# Fitting a helical minibinder to a superoxide dismutase surface

The surface this binder covers is a stretch of β-strands flanked by loops, dotted with aromatic side chains and exposed backbone. It belongs to a superoxide dismutase family protein from *Parablautia*, and a 94-residue minibinder lies across it using its second and third helices. Every structure and binding effect here is computed, and none is measured.

The target sequence, which may be one domain of the protein: MPFINSLYPAIPDAQAVVHGNESYPNLNGIVFFCQMPYGVFINAQFHGLPPINATNPNRFMGFHIHENGDCSLDQNQEFAFTGNHYNPDNMPHPSHRGDLPPVINCGGYAWQSFLTDAFRVEEIIGHSIILHALPDDFMTQPSGNSGAKIGCGIIRVNA

The starting binder: DEEELRRLLRDDDLLHELPLMFDRLVMRAAREFLRSGRDNEPELLRSFMEAHFAVNQANVAFPRARDRGQRERFRRLVREAYRRIQEFRRRFRQ

Each variant is made from the baseline, the best design so far, and compared with it. Changed residues belong to the binder, and the partners they touch belong to the target.

## The second helix and the target's loops

Asp23Gln changes a second-helix residue that only grazes Pro101, Phe114 and Leu115. Where this change is made, predicted affinity climbs. The glutamine packs against Phe114, probably because a longer, uncharged side chain suits these nonpolar neighbors better than a carboxylate. Gln23 joins the baseline.

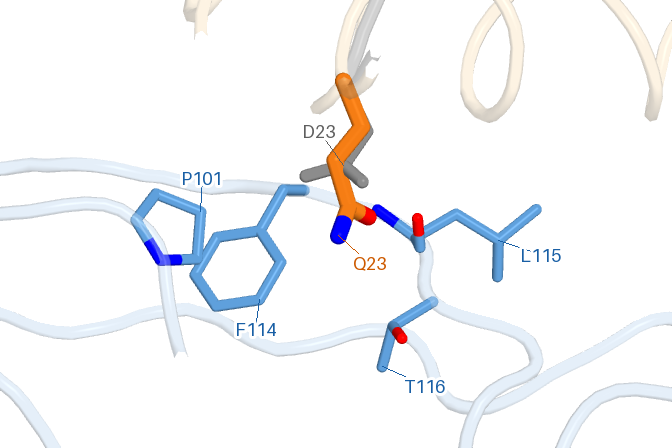
Asp23Gln beside the target's Pro101, Phe114 and Leu115, with the old side chain gray, the new one orange and target residues blue. Dashes in these pictures mark polar contacts in a single prediction; the discussion ignores those that don't recur across predictions.

Leu34Phe enlarges a side chain resting on Phe60 and Pro135. The computed effect on binding is strongly unfavorable. The variant cannot be placed on the target with confidence, so there are no contacts to read, though a rigid ring may simply be too bulky here.

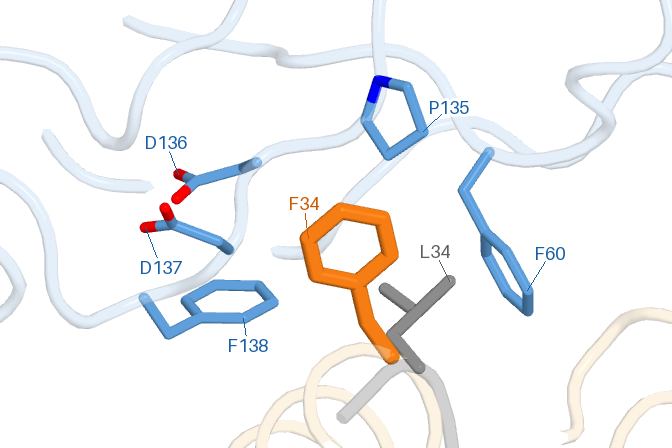
Leu34Phe with the target's Phe60, Pro135 and Asp137.

Arg31Tyr replaces an arginine lying against Phe138. In this binder, the change reduces predicted binding. Tyrosine still touches Phe138, but the binder's Leu20 loses Asp117 and its Arg35 loses Met139. The ring seems to add no partners while shifting the helix a little.

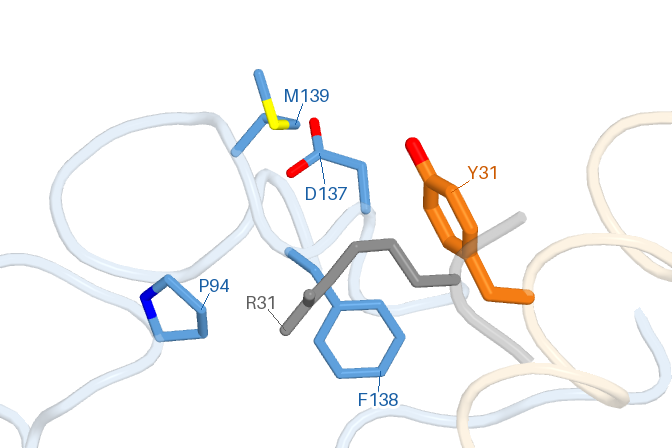
Arg31Tyr near the target's Asp137, Phe138 and Met139.

Ala30Tyr alters a residue that hardly reaches Phe138. For this variant, predicted affinity rises sharply. Tyrosine packs against Phe60, Pro102 and Phe138 and hydrogen-bonds to the backbone of Asp136, apparently filling a hollow that alanine leaves empty. The binder's Asp39 picks up Phe60 as its Leu34 lets go, and Leu20 loses Asp117. Tyr30 is carried forward.

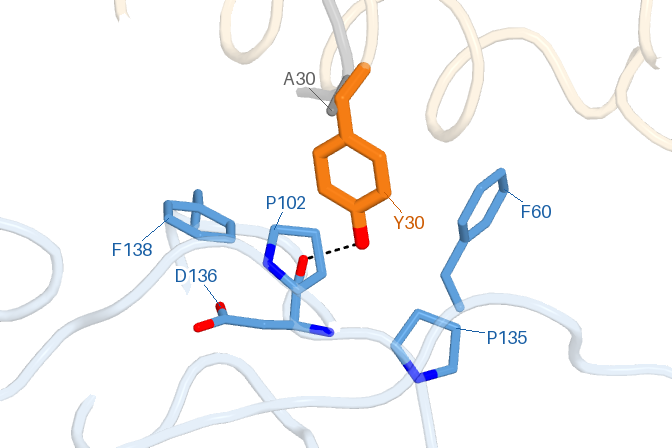
Ala30Tyr among the target's Phe60, Pro102, Asp136 and Phe138.

## Along the target's strands

Leu20Val shortens a side chain that sits on Leu115. Given this change, the binder is expected to bind much worse. Valine makes no lasting contact, which suggests this position needs length to reach the target.

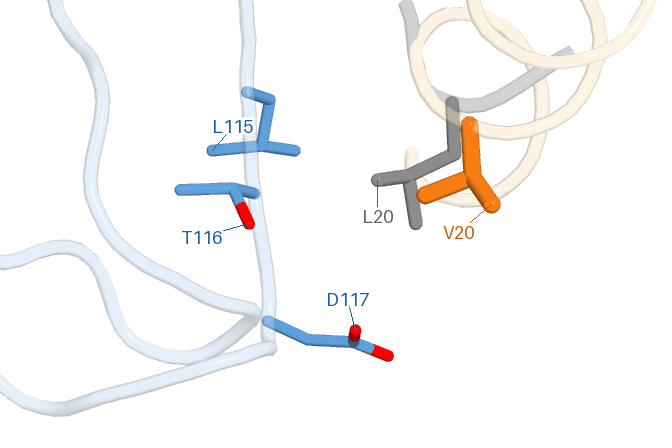
Leu20Val opposite the target's Leu115, Thr116 and Asp117.

Asn59Tyr, in the third helix, replaces a residue that packs on Ser113 and hydrogen-bonds to its backbone. With this change, modelled affinity drops steeply. Tyrosine touches Phe41, Ser113 and Phe114, but the hydrogen bond disappears, as does one from the binder's His52 to the Trp111 backbone. The extra packing seemingly cannot make up for leaving the strand's backbone without these partners.

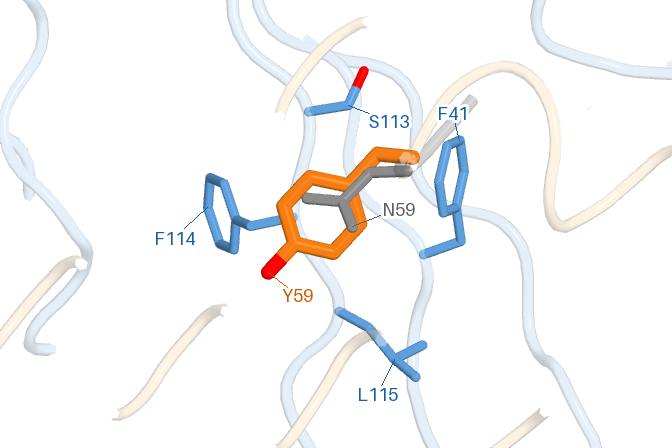
Asn59Tyr with the target's Phe41, Ser113 and Phe114.

His16Glu puts a negative charge where histidine leans on Tyr38. The predicted effect is highly unfavorable. Glutamate keeps that contact, while the binder's Leu20 gains Asp117 and its Gln23 gains Phe114, so the contacts do not explain the loss. A carboxylate may be a poorer partner for the tyrosine ring.

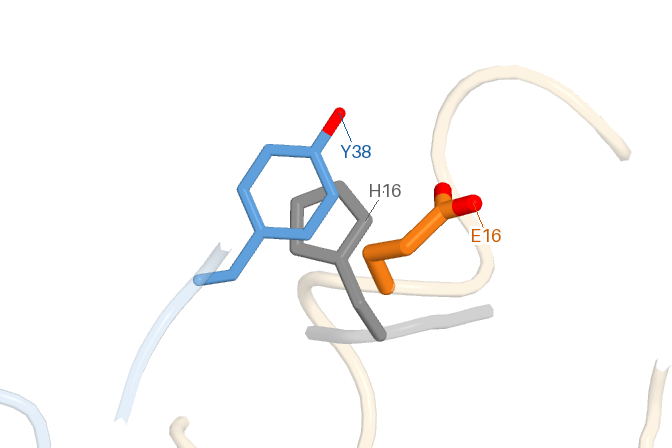
His16Glu beside the target's Tyr38.

## The Phe60 patch and the strand edge

Leu34Ile moves the branch point of a side chain that now touches Pro135 and Asp137. In this binder, the change leaves predicted binding about the same. Isoleucine keeps only Pro135, the binder's Arg35 gains a hydrogen bond to the Phe138 backbone, and its Asp39 leaves Phe60. A leucine-sized substitute appears to fit where phenylalanine did not. The baseline keeps Leu34.

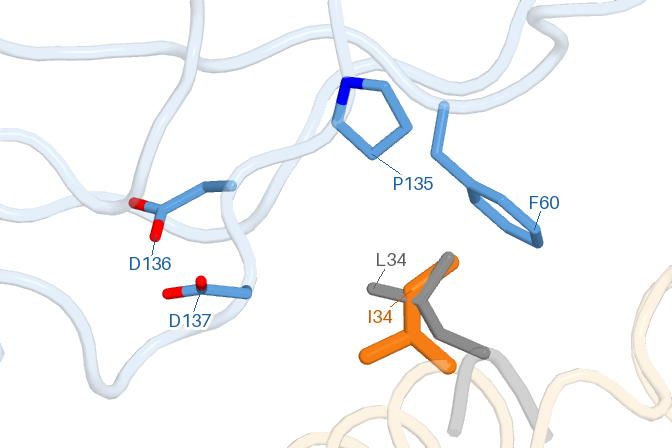
Leu34Ile with the target's Phe60, Pro135 and Asp137.

Tyr30Phe + Phe48Met + His52Gln changes three residues together. Tyr30 packs on Phe60, Pro102 and Phe138 and bonds to the Asp136 backbone. Phe48 covers Phe60 and Ile104, while His52 touches Ile104 and bonds to the Trp111 backbone. For this variant, predicted affinity falls a long way. Phe30 keeps its packing and adds Ile104, and Gln52 still touches Ile104, but both hydrogen bonds are gone and Met48 only brushes Phe60. Any of these losses could matter, and their shares cannot be separated.

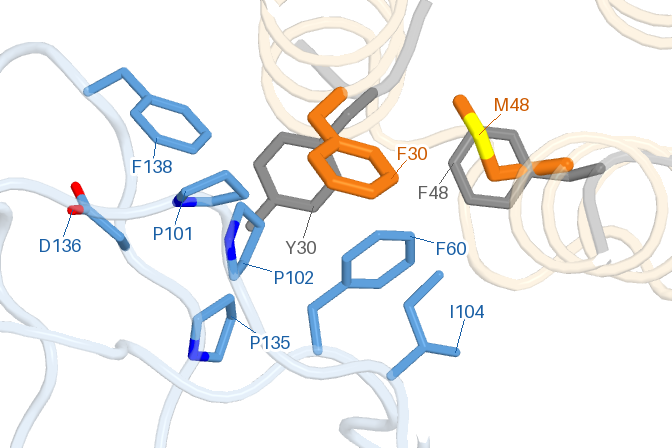
Tyr30Phe and Phe48Met around the target's Phe60, Pro102, Ile104, Asp136 and Phe138.

Asn59Val puts a small hydrophobic residue in place of the asparagine bonded to the Ser113 backbone. With this change, the binder is expected to bind worse. Like tyrosine, valine packs on Phe41, Ser113 and Phe114 without the hydrogen bond. Two very different side chains sharing that loss suggests the bond is what counts.

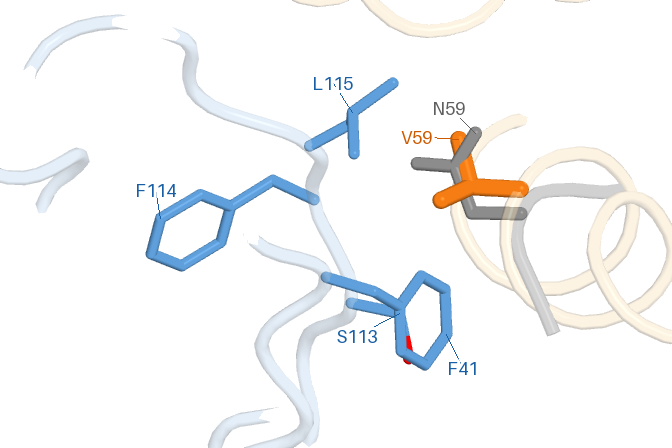
Asn59Val with the target's Phe41, Ser113 and Phe114.

## From Leu115 across to Trp111

Leu20Tyr + Met49Arg + Gln57Glu changes residues that rest on Leu115, Ile104 and Trp111, respectively. Where these changes are made, predicted affinity climbs. Tyr20 spreads over Leu115, Thr116 and Asp117 and hydrogen-bonds to the Tyr38 backbone. Arg49 packs on Cys106 and bonds to the Asn105 backbone, and Glu57 stays on Trp111. The binder's His52 trades its bond to Trp111 for packing on Gln112. Longer reach and new backbone bonds plausibly help, but this variant cannot single out one change. All three enter the baseline.

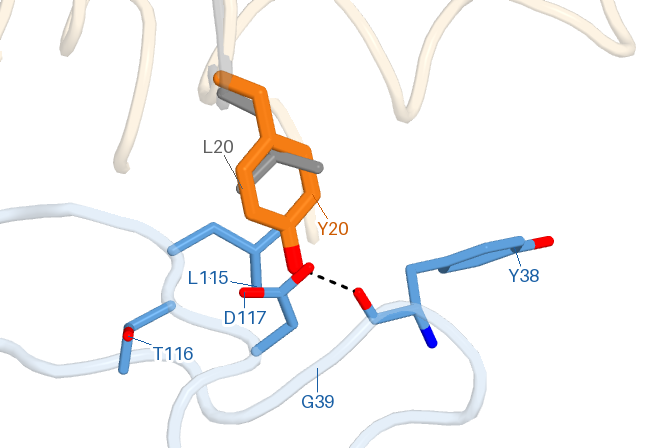
Leu20Tyr with the target's Tyr38, Leu115, Thr116 and Asp117.

Phe53Lys removes a ring that lies against Trp111. The computed effect on binding is roughly neutral. Lysine scarcely touches Trp111, and the binder's Arg49 ends up near the like-charged Arg59 of the target. The ring may be dispensable because the binder's Asn56, Glu57 and Val60 also cover that tryptophan. Phe53 stays.

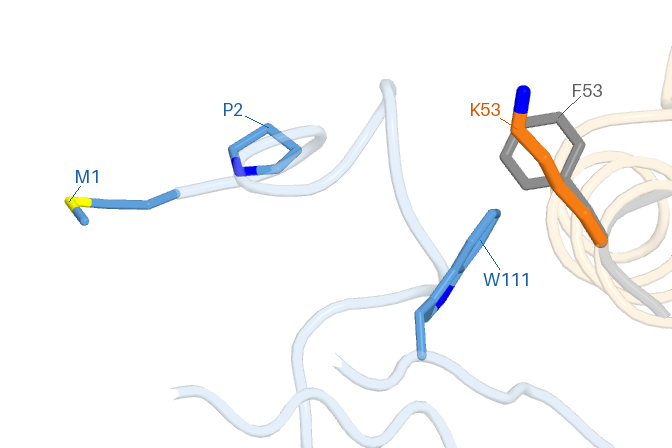
Phe53Lys near the target's Trp111, Met1 and Pro2.

Arg49His replaces the arginine that touches Cys106 and bonds to the Asn105 backbone. In this binder, the change makes little difference to predicted binding. Histidine keeps Cys106 without the bond. The binder's Asp39 gains a salt bridge to the target's Arg59, while its Phe48 loses Phe60. Either the arginine's bond is worth little or these shifts offset it. Arg49 is retained.

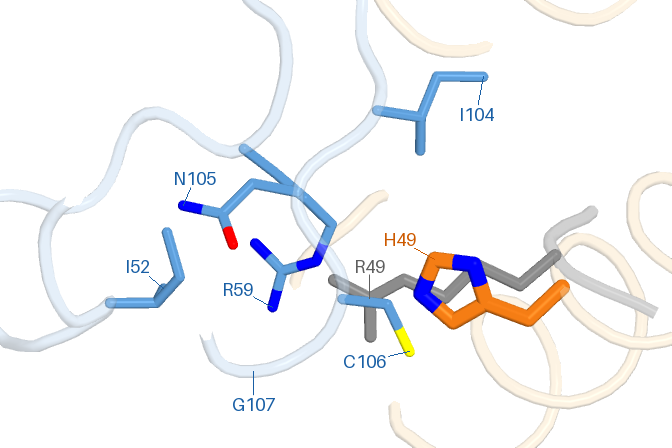
Arg49His with the target's Arg59, Asn105 and Cys106.

## The second helix's footing on the target

Tyr20Asn shrinks the residue that spans Leu115, Thr116 and Asp117 and bonds to the Tyr38 backbone. For this variant, predicted affinity falls. Asparagine only skims Leu115. It can form hydrogen bonds, but seems too short to reach the partner tyrosine uses.

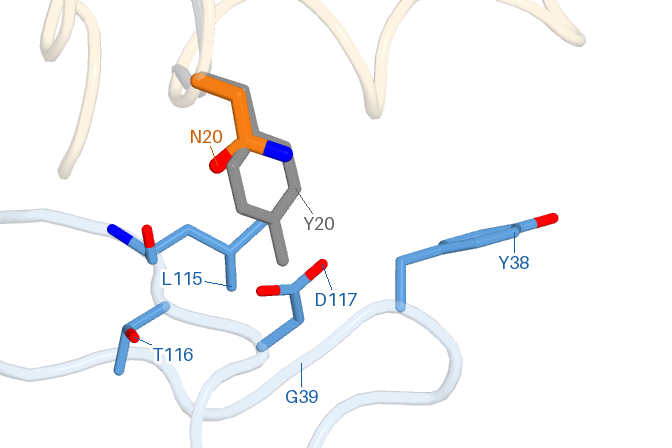
Tyr20Asn with the target's Tyr38, Leu115, Thr116 and Asp117.

Tyr20Ala cuts the same side chain back to a methyl group. Given this change, the binder is again expected to bind worse. Alanine has no stable contact, and the binder's Phe62 loses Met36 and Tyr38 while its Pro63 loses Met36. Position 20 may therefore also help seat the neighboring helix. The valine, asparagine and alanine results all point to a need for reach.

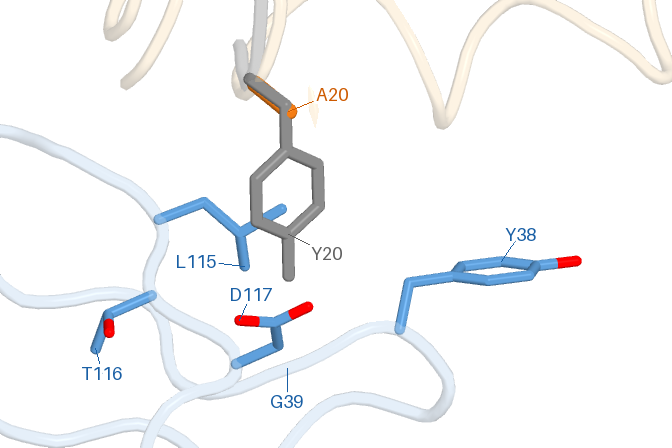
Tyr20Ala opposite the target's Tyr38, Leu115, Thr116 and Asp117.

Pro19Ala replaces a proline packed against Leu115. With this change, modelled affinity declines. Alanine still touches Leu115, and the only contact lost is between the binder's Phe62 and Met36. The cause is unclear, though proline's ring may fit more snugly or set the local shape of the helix.

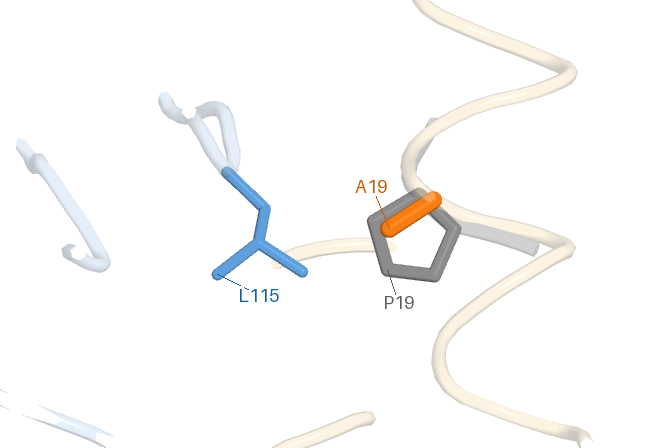
Pro19Ala beside the target's Leu115.

Tyr20Lys + Tyr30Lys + Phe53Asp puts charges in place of three rings, which cover the Leu115 patch, the hollow by Phe60 and Phe138, and Trp111, respectively. The predicted effect is severely unfavorable, and no reliable bound arrangement emerges. Stripping aromatic packing from three places is a likely cause, although no single change can be blamed.

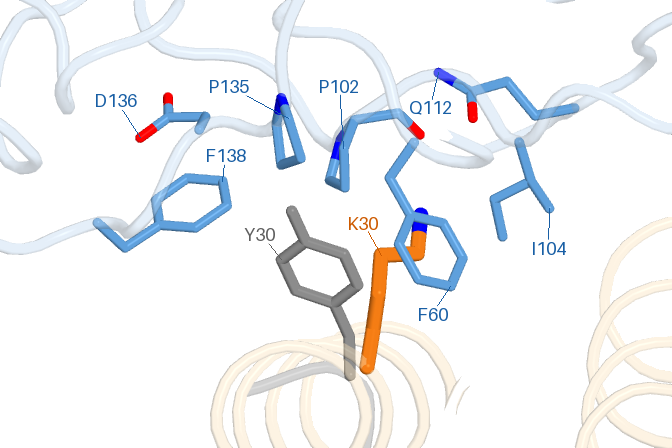
Tyr30Lys, laid onto the earlier design's pose, among the target's Phe60, Pro102, Asp136 and Phe138.

## The whole interface

The best design carries Leu20Tyr + Asp23Gln + Ala30Tyr + Met49Arg + Gln57Glu. It is predicted to bind far better than the starting binder, and its interface is modelled with confidence.

Its sequence: DEEELRRLLRDDDLLHELPYMFQRLVMRAYREFLRSGRDNEPELLRSFREAHFAVNEANVAFPRARDRGQRERFRRLVREAYRRIQEFRRRFRQ

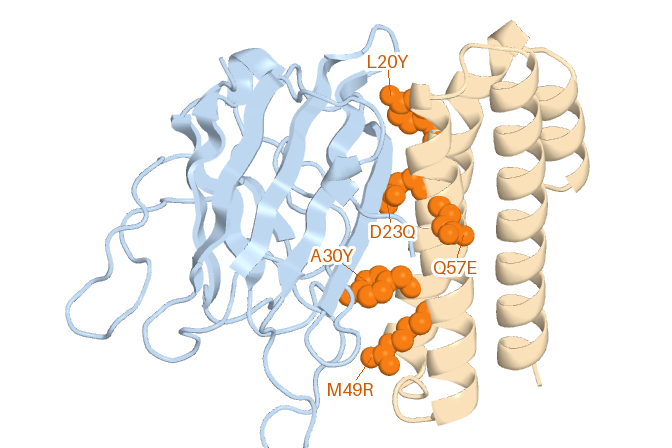
The final complex, with the target pale blue, the binder pale orange and side chains that differ from the start as orange spheres.

The predictions favor tyrosines at binder positions 30 and 20, each pairing broad packing with a hydrogen bond to the target's backbone. Tyr30 fills the space among Phe60, Pro102 and Phe138, and Tyr20 reaches across Leu115 toward Tyr38. They also favor asparagine at binder position 59, facing the Ser113 backbone. The binder's Asn56 bonds to the same strand, though it is never varied.

Around these anchors, the predictions prefer histidine at binder position 16, proline at 19, glutamine over aspartate at 23, and leucine or isoleucine at 34. The binder's Phe48 and His52 are sensible to keep, though they are tested only in combination. Positions 49 and 53 look more forgiving, and the value of Glu57 alone is unknown.

The changes to avoid are short side chains at binder position 20, glutamate at 16, aromatic rings at 31 or 34, and charges in place of several interface rings at once. At position 59, extra hydrophobic contact is predicted to be a poor trade for the hydrogen bond to the target's strand.